# Redesigning an antibody against a bacterial tRNA-specific adenosine deaminase

Our target was a bacterial tRNA-specific adenosine deaminase, an enzyme that converts adenosine to inosine in transfer RNA. The site comprised its C-terminal helix, its tail and the neighboring loops.

Target sequence: MRRALELAARAADDGDVPVGAVVLDPAGVVIGEGRNLREVEGDPTAHAEVVALREAARHTGSWRLEGCTLVVTLEPCPMCAGAAMLARISRIVLGAWDPKLGATGSVWDVVRDRRATHRIEVVGGVLQREASRQLLDFFGERR

Starting antibody Fv: VH: EVQLVESGGGLIQPGGSLRLSCAASGFTLSDYEMSWVRQAPGKGLEWVSVILTDYRIQYADSVKGRFTISRDNSKNTLYLQMSSLRAEDTAVYYCARLNWIIMIYWGQGTMVTVSS VL: DIQMTQSPFTLSASVGDRVTITCRASQSVDIFFNWYQQKPGKAPKLLIYAADSLKSGVPSRFSGSESGTDFTLTISSLQPEDFATYYCQQNYNFPWTFGQGTKVEIK

Co-folded model of the target and the binder:
Amino acid sequence: MRRALELAARAADDGDVPVGAVVLDPAGVVIGEGRNLREVEGDPTAHAEVVALREAARHTGSWRLEGCTLVVTLEPCPMCAGAAMLARISRIVLGAWDPKLGATGSVWDVVRDRRATHRIEVVGGVLQREASRQLLDFFGERR
Amino acid sequence: EVQLVESGGGLIQPGGSLRLSCAASGFTLSDYEMSWVRQAPGKGLEWVSVILTDYRIQYADSVKGRFTISRDNSKNTLYLQMSSLRAEDTAVYYCARLNWIIMIYWGQGTMVTVSS
Amino acid sequence: DIQMTQSPFTLSASVGDRVTITCRASQSVDIFFNWYQQKPGKAPKLLIYAADSLKSGVPSRFSGSESGTDFTLTISSLQPEDFATYYCQQNYNFPWTFGQGTKVEIK
């Protein structure tokens, strides 16, 4: 989680919402990193989770990330939850829950719905206070 | 400059209807979460409703089924349609613009009085 | 629903006094907690967000702190313009709720 928080801080420095993500292999090694790049790249799909998943796939040489863990500072939205599911991620570890768009338990639960093509374990609240503060500080002073 | 100006308040009888407006300037209203908060005379603040940028809506239990929050993006205006009004709805009604979940910019309010 | 309980309801103080207002949440709200100031006939003004983050443009004599579900607003040296009503608010869960208010009056 701490590496993801560092990546989130870099997104904030660039004017993006401070979301960071890493993908861990089954041994706990970081194989993909991402930060929110939506504003910087002008790409509506360049969320931290998607960037990290793509890098991890390139690292392994496979679209399949079975046994991998996605670690993200903010609860994934429906797009990112779907991307994790299609990449066959085994576990999502998240910092802050997203009451606006959260798709792993807050608003919806896309990744543990019985109709989902692949089910993912969700572990929330990891360094929740630190992740929440980073987001609240960004939005508290933003115009 | 961000500005919010409420209007449409007035005196109405119980059971009546009234539409409040909140004219926004200095920003595009559809890009931000917007909220209504009310304050009965001499009383504290009460959250009423929020509309999110993806059009999802939340209401306080005291107003569900009677109040409808909406917006008209072509007029850059937030609305609160109030119906089946009761004496306990008597209050100053504020609109607020949010950054995510933080109410940062407030209008000056419009007074609604529900009395026989 | 999360109940926010402020104390005291009314506080009399003199210019230059240190003023402390407390608010207790009925359950954990993490740091999703804000302080507002309201002067008569005016809209509320955000002072502090995220429990202890001072909103830009707010004088540094205002500070917030938290311990568990107990939150504190402190004015280190009360000024004439600080005579107002102060509200705590949680934005952790819907419905978002305010405390009942604390009126700070001139002694």

All structures and binding changes here were model predictions, not observations. Antibody residues are marked HC (heavy chain) or LC (light chain) and numbered sequentially along each chain; unmarked residues are the target's. Each variant was built on and compared with the best design so far, initially the starting antibody.

## 1. LC positions 49 and 53

Changing LC tyrosine 49 and serine 53 to glycine lowered predicted affinity. The tyrosine had covered Leu136 and Gly140 and hydrogen-bonded to Glu141, while the serine bonded to Asp137. Glycine offered neither surface nor hydroxyl, and the variant could not be placed reliably.

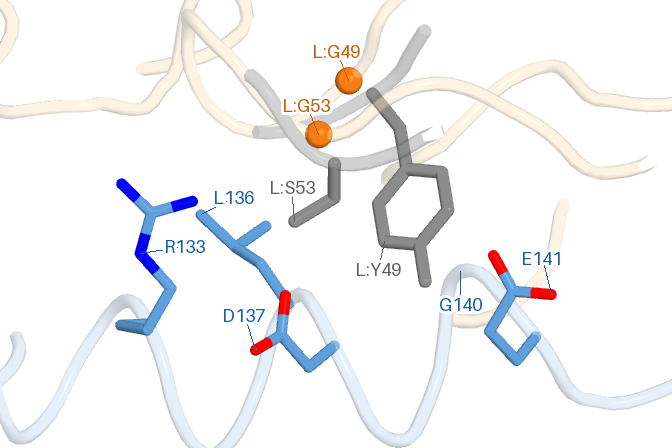
LC tyrosine 49 and serine 53 to glycine near target Leu136, Asp137 and Glu141, with old side chains gray, new ones orange and target residues blue. Each close-up shows one of several predicted models, with close polar atoms joined by dashes; the text counts only contacts that most of the models share.

## 2. HC positions 52 and 103, LC position 55

HC leucine 52 to proline, HC methionine 103 to isoleucine and LC lysine 55 to leucine left predicted affinity about the same. The lysine's salt bridge to Glu141 and backbone bond to Gly140 disappeared, so they seemed dispensable, although a new contact between HC Asp54 and Leu101 may have compensated.

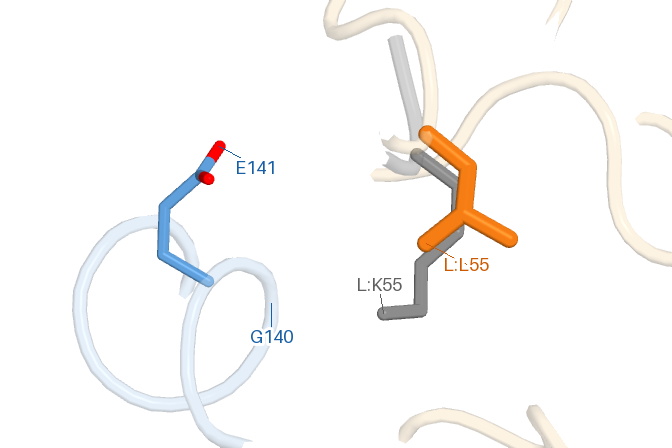
LC lysine 55 to leucine beside target Gly140 and Glu141.

## 3. LC positions 49 and 92

The calculation was indifferent to LC tyrosine 49 to phenylalanine with LC tyrosine 92 to isoleucine. LC Phe49 still covered Leu136 and Gly140, but several bonds to Glu141 vanished, suggesting that the ring mattered more than its hydroxyl. LC position 92 remained peripheral.

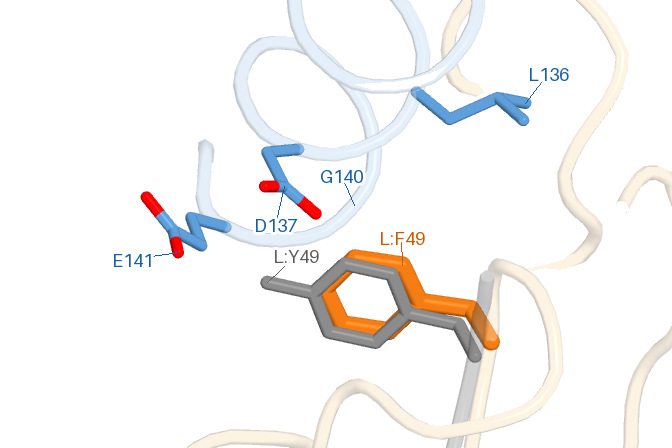
LC tyrosine 49 to phenylalanine near target Leu136, Gly140 and Glu141.

## 4. HC position 104, LC position 50

HC isoleucine 104 to glutamine with LC alanine 50 to aspartate was disfavored by the calculation. The original residues had rested against Gly140 and Leu136, respectively. No trustworthy arrangement emerged, but a carboxylate would plausibly be costly beside nonpolar Leu136 and acidic Asp137.

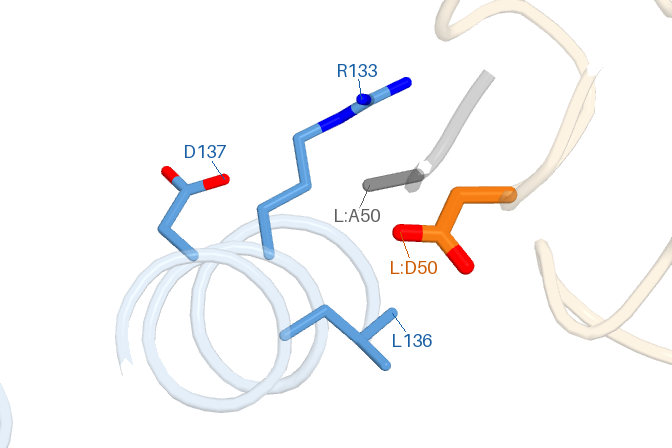
LC alanine 50 to aspartate near target Arg133, Leu136 and Asp137.

## 5. HC positions 97, 100 and 105

Predicted affinity fell with HC arginine 97 to leucine, tryptophan 100 to asparagine and tyrosine 105 to glycine. The tryptophan had lain against Lys100, Leu135, Leu136 and Phe139, whereas the other two only grazed Arg143. Losing that large ring was the likeliest cause, though the new complex was too uncertain to interpret.

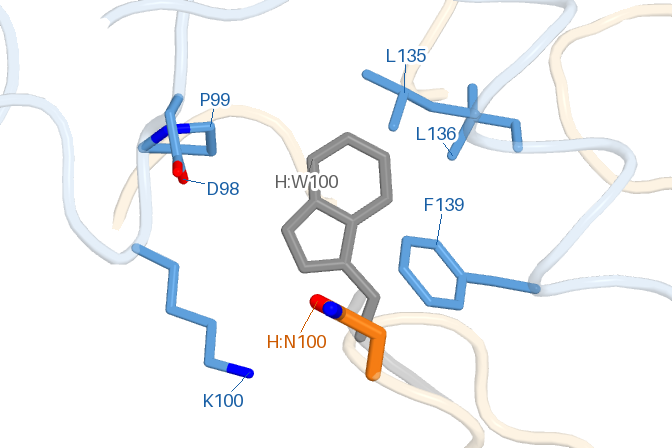
HC tryptophan 100 to asparagine near target Lys100, Leu135, Leu136 and Phe139.

## 6. HC position 100, LC position 54

HC tryptophan 100 to phenylalanine with LC leucine 54 to tyrosine made little difference to predicted affinity. The smaller ring kept the tryptophan's partners, so this largely nonpolar patch apparently accepted either aromatic. LC Tyr54 made no lasting contact.

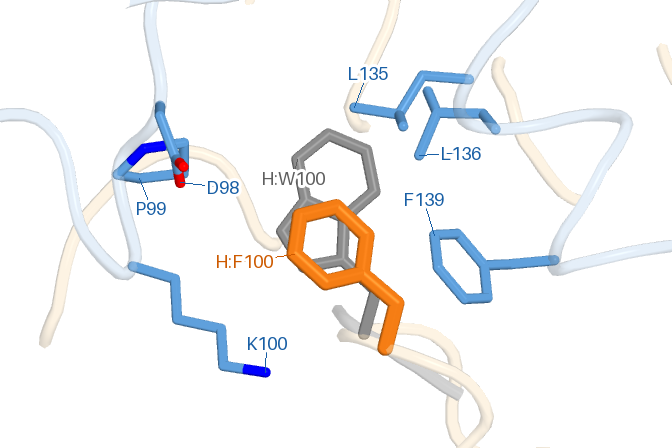
HC tryptophan 100 to phenylalanine near target Lys100, Leu135, Leu136 and Phe139.

## 7. HC positions 101 and 104

The calculation disfavored HC isoleucine 101 to glutamine with HC isoleucine 104 to glycine. The isoleucines had supplied hydrocarbon surface against Pro99 and Gly140. Making one polar and removing the other probably weakened that packing, but no dependable structure resulted.

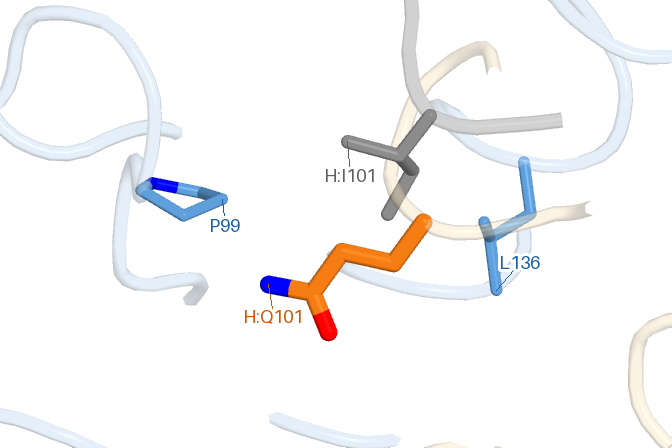
HC isoleucine 101 to glutamine near target Pro99 and Leu136.

## 8. HC positions 97 and 102, LC position 31

HC arginine 97 to glutamate, HC isoleucine 102 to leucine and LC isoleucine 31 to histidine gave lower predicted affinity. HC Ile102 had touched Leu136 and Phe139, and LC Ile31 had run along the helix from Arg129 to Leu136. Altered shape or polarity could have spoiled either fit; with the binding mode unresolved, the cause stayed open.

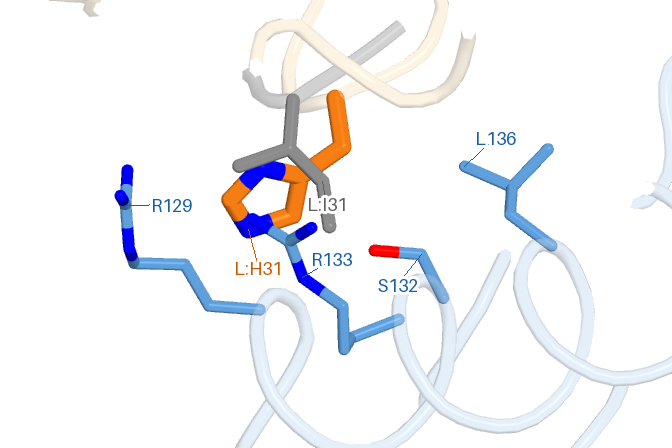
LC isoleucine 31 to histidine near target Arg129, Ser132, Arg133 and Leu136.

## 9. LC positions 49 and 52

LC tyrosine 49 to tryptophan with LC aspartate 52 to asparagine raised predicted affinity. The larger ring extended its packing to Asp137 and hydrogen-bonded to that residue and the Leu136 backbone. LC position 52 traded its salt bridge with Arg133 for a hydrogen bond, and LC Lys55 lost its bonds. Broader coverage of the helix may have outweighed those losses. Both substitutions were carried forward.

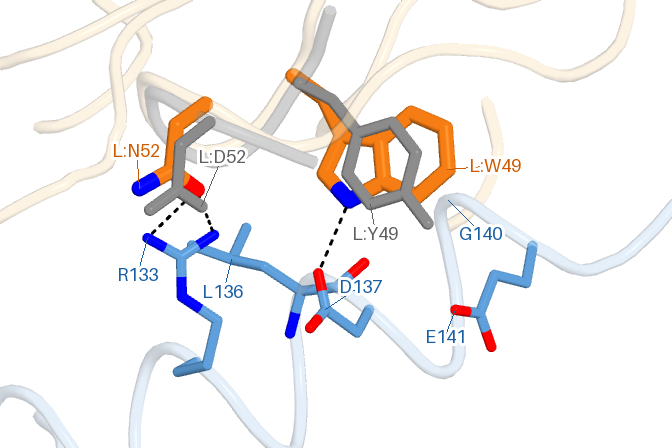
LC tyrosine 49 to tryptophan and aspartate 52 to asparagine near target Arg133, Leu136 and Asp137.

## 10. HC position 33, LC positions 32 and 33

HC glutamate 33 to aspartate, LC phenylalanine 32 to tyrosine and LC phenylalanine 33 to leucine were together favored by the calculation. The shorter acid kept its salt bridge to Lys100. LC Tyr32 still packed against Leu136 and added a hydrogen bond to Ser132, a possible source of the gain, while LC position 33 stayed off the interface. This became the best design so far.

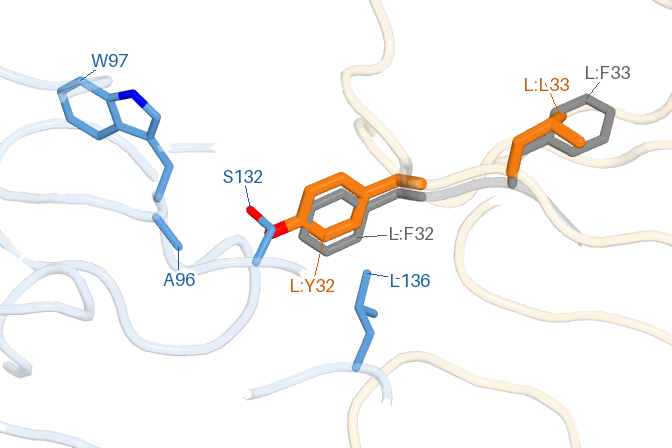
LC phenylalanine 32 to tyrosine and phenylalanine 33 to leucine, with target Trp97, Ser132 and Leu136.

## 11. HC position 52, LC position 52

Predicted affinity was higher with HC leucine 52 to phenylalanine and LC asparagine 52 to glutamate. The phenylalanine packed against Lys100, which the leucine had only brushed. The longer, charged glutamate lay along Arg133 and restored a salt bridge. HC Trp100 also gained contacts with Leu74 and Asp98, although LC Tyr32 lost its bond to Ser132. Both substitutions were kept.

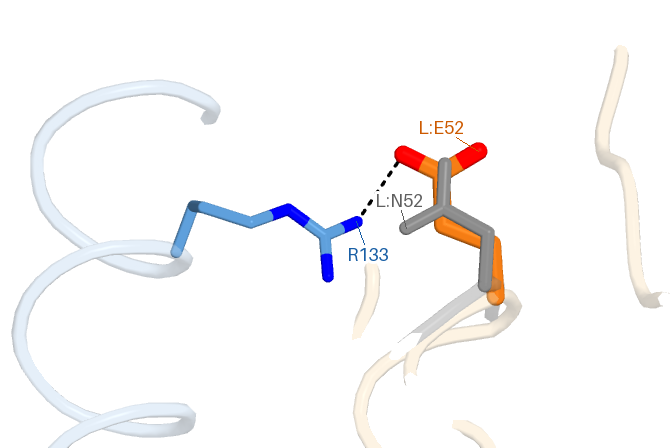
LC asparagine 52 to glutamate beside target Arg133.

## 12. HC positions 101 and 102

HC isoleucine 101 to valine with HC isoleucine 102 to serine lowered predicted affinity sharply. Between them, the isoleucines had covered Pro99, Leu136 and Phe139. The model found no convincing placement, but shrinking both and making one polar probably stripped the interface of central hydrophobic packing.

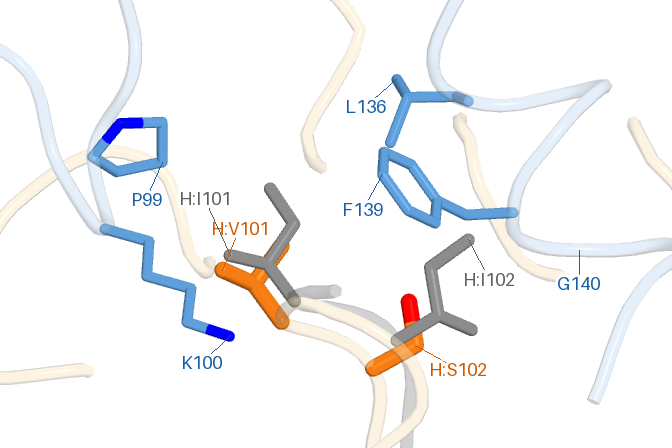
HC isoleucine 101 to valine and isoleucine 102 to serine near target Pro99, Leu136 and Phe139.

## 13. HC positions 33, 54 and 56

Predicted affinity held level with HC aspartate 33 to valine, aspartate 54 to tyrosine and arginine 56 to glutamine. The salt bridge to Lys100 was lost, but the tyrosine packed against Lys100 and Leu101. The glutamine bonded to the backbone of Pro99, where the arginine had used that of Lys100. Gains and losses perhaps cancelled.

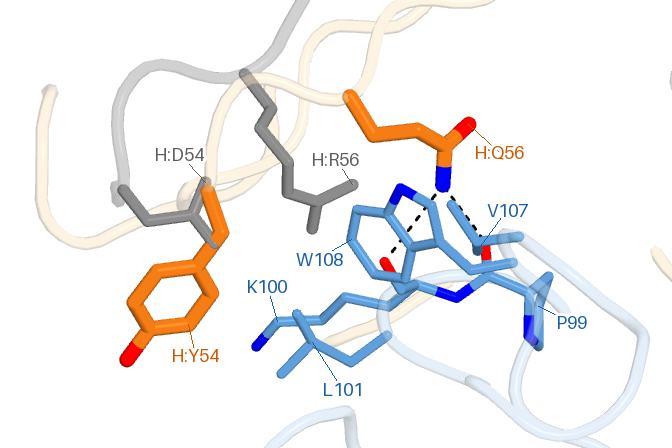
HC arginine 56 to glutamine and aspartate 54 to tyrosine near target Pro99, Lys100 and Leu101.

## 14. HC positions 52, 54 and 99

HC phenylalanine 52 to isoleucine, aspartate 54 to leucine and asparagine 99 to tyrosine were disfavored by the calculation. The isoleucine still met Lys100, and the leucine found no steady partner. The tyrosine reached Arg143 but gave up the asparagine's backbone bonds to Phe139 and Arg142, and HC Arg97 lost its bond to Arg143. A compact amide may have suited this tail better.

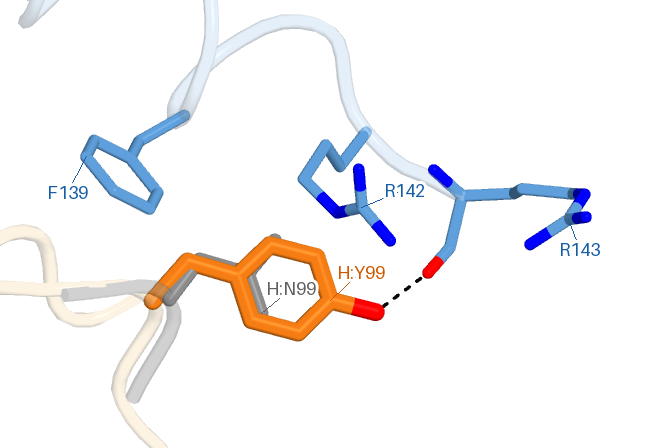
HC asparagine 99 to tyrosine near target Phe139, Arg142 and Arg143.

## 15. HC positions 55, 58 and 100

The calculation favored HC tyrosine 55 to glycine, glutamine 58 to leucine and tryptophan 100 to tyrosine. The first two positions made no persistent target contact before or after. HC Tyr100 kept the hydrogen bond to Asp98 and all the tryptophan's partners except Leu74, so the contacts did not explain the gain. All three substitutions were retained.

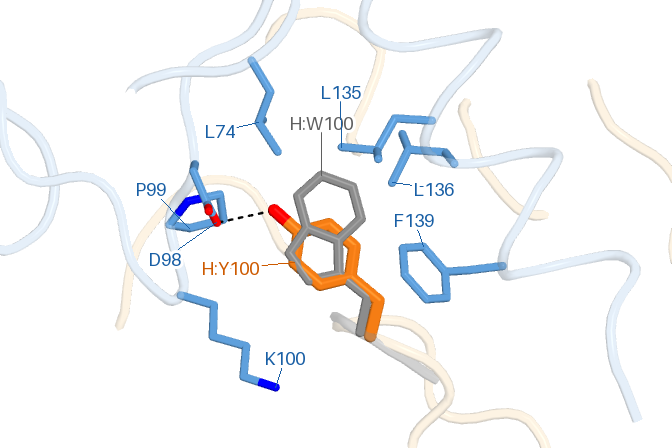
HC tryptophan 100 to tyrosine near target Leu74, Asp98, Lys100 and Phe139.

## 16. HC position 100, LC position 49

HC tyrosine 100 to tryptophan with LC tryptophan 49 to tyrosine gave lower predicted affinity. HC Trp100 still bonded to Asp98 but did not pack against it. LC Tyr49 gave up Asp137 for a bond to Glu141, and LC Lys55 regained its salt bridge. The result suggested that the Glu141 contacts could not make up for the lost packing, though neither reversion was tested alone.

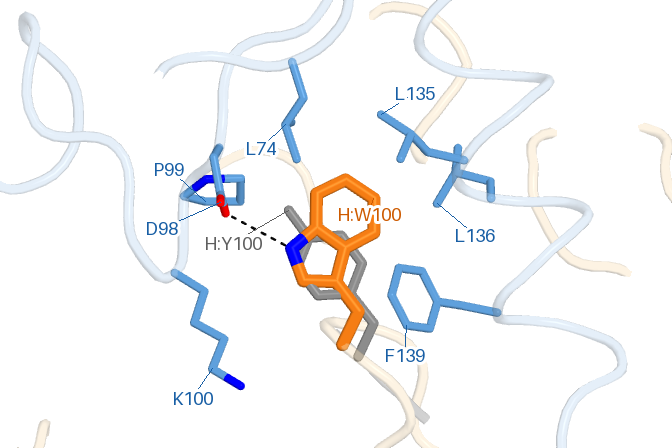
HC tyrosine 100 to tryptophan near target Asp98, Lys100, Leu136 and Phe139.

## What this target wants from a binder

Variant 15 was the best overall. Its predicted affinity was far higher than that of the starting antibody, and its modelled interface was moderately confident.

Final design: VH: EVQLVESGGGLIQPGGSLRLSCAASGFTLSDYDMSWVRQAPGKGLEWVSVIFTDGRILYADSVKGRFTISRDNSKNTLYLQMSSLRAEDTAVYYCARLNYIIMIYWGQGTMVTVSS VL: DIQMTQSPFTLSASVGDRVTITCRASQSVDIYLNWYQQKPGKAPKLLIWAAESLKSGVPSRFSGSESGTDFTLTISSLQPEDFATYYCQQNYNFPWTFGQGTKVEIK

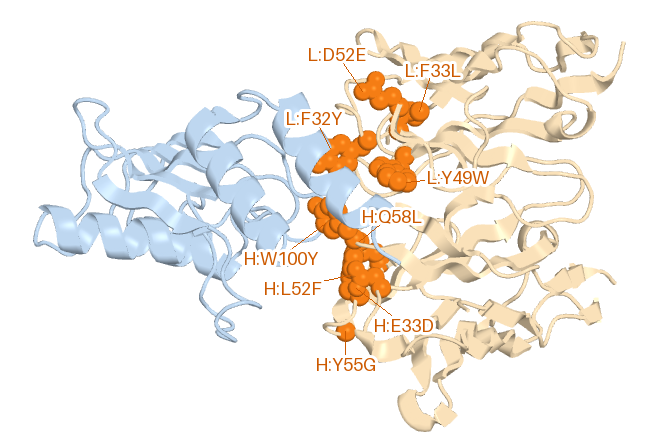
The final complex, with the target pale blue, the binder pale orange and side chains that differ from the start as orange spheres.

Because substitutions came in groups, individual preferences remained inferences. Above all, the predictions favored hydrophobic coverage of Pro99, Leu136 and Phe139, supplied by isoleucines at HC 101, HC 102 and LC 31, a small alanine at LC 50, and aromatics at HC 100, LC 32 and LC 49. In the best combination, HC Tyr100 also bonded to Asp98, LC Tyr32 to the Trp97 backbone and LC Trp49 to Asp137.

Around that core, the predictions favored glutamate at LC 52 facing Arg133, phenylalanine at HC 52 against Lys100, and asparagine at HC 99 holding the tail's backbone. The salt bridges to Glu141 and Lys100 appeared replaceable. What to avoid, by these calculations, was stripping the ring from HC 100 or LC 49, shrinking or polarizing the isoleucines at HC 101, 102 and 104, and placing charge against Leu136.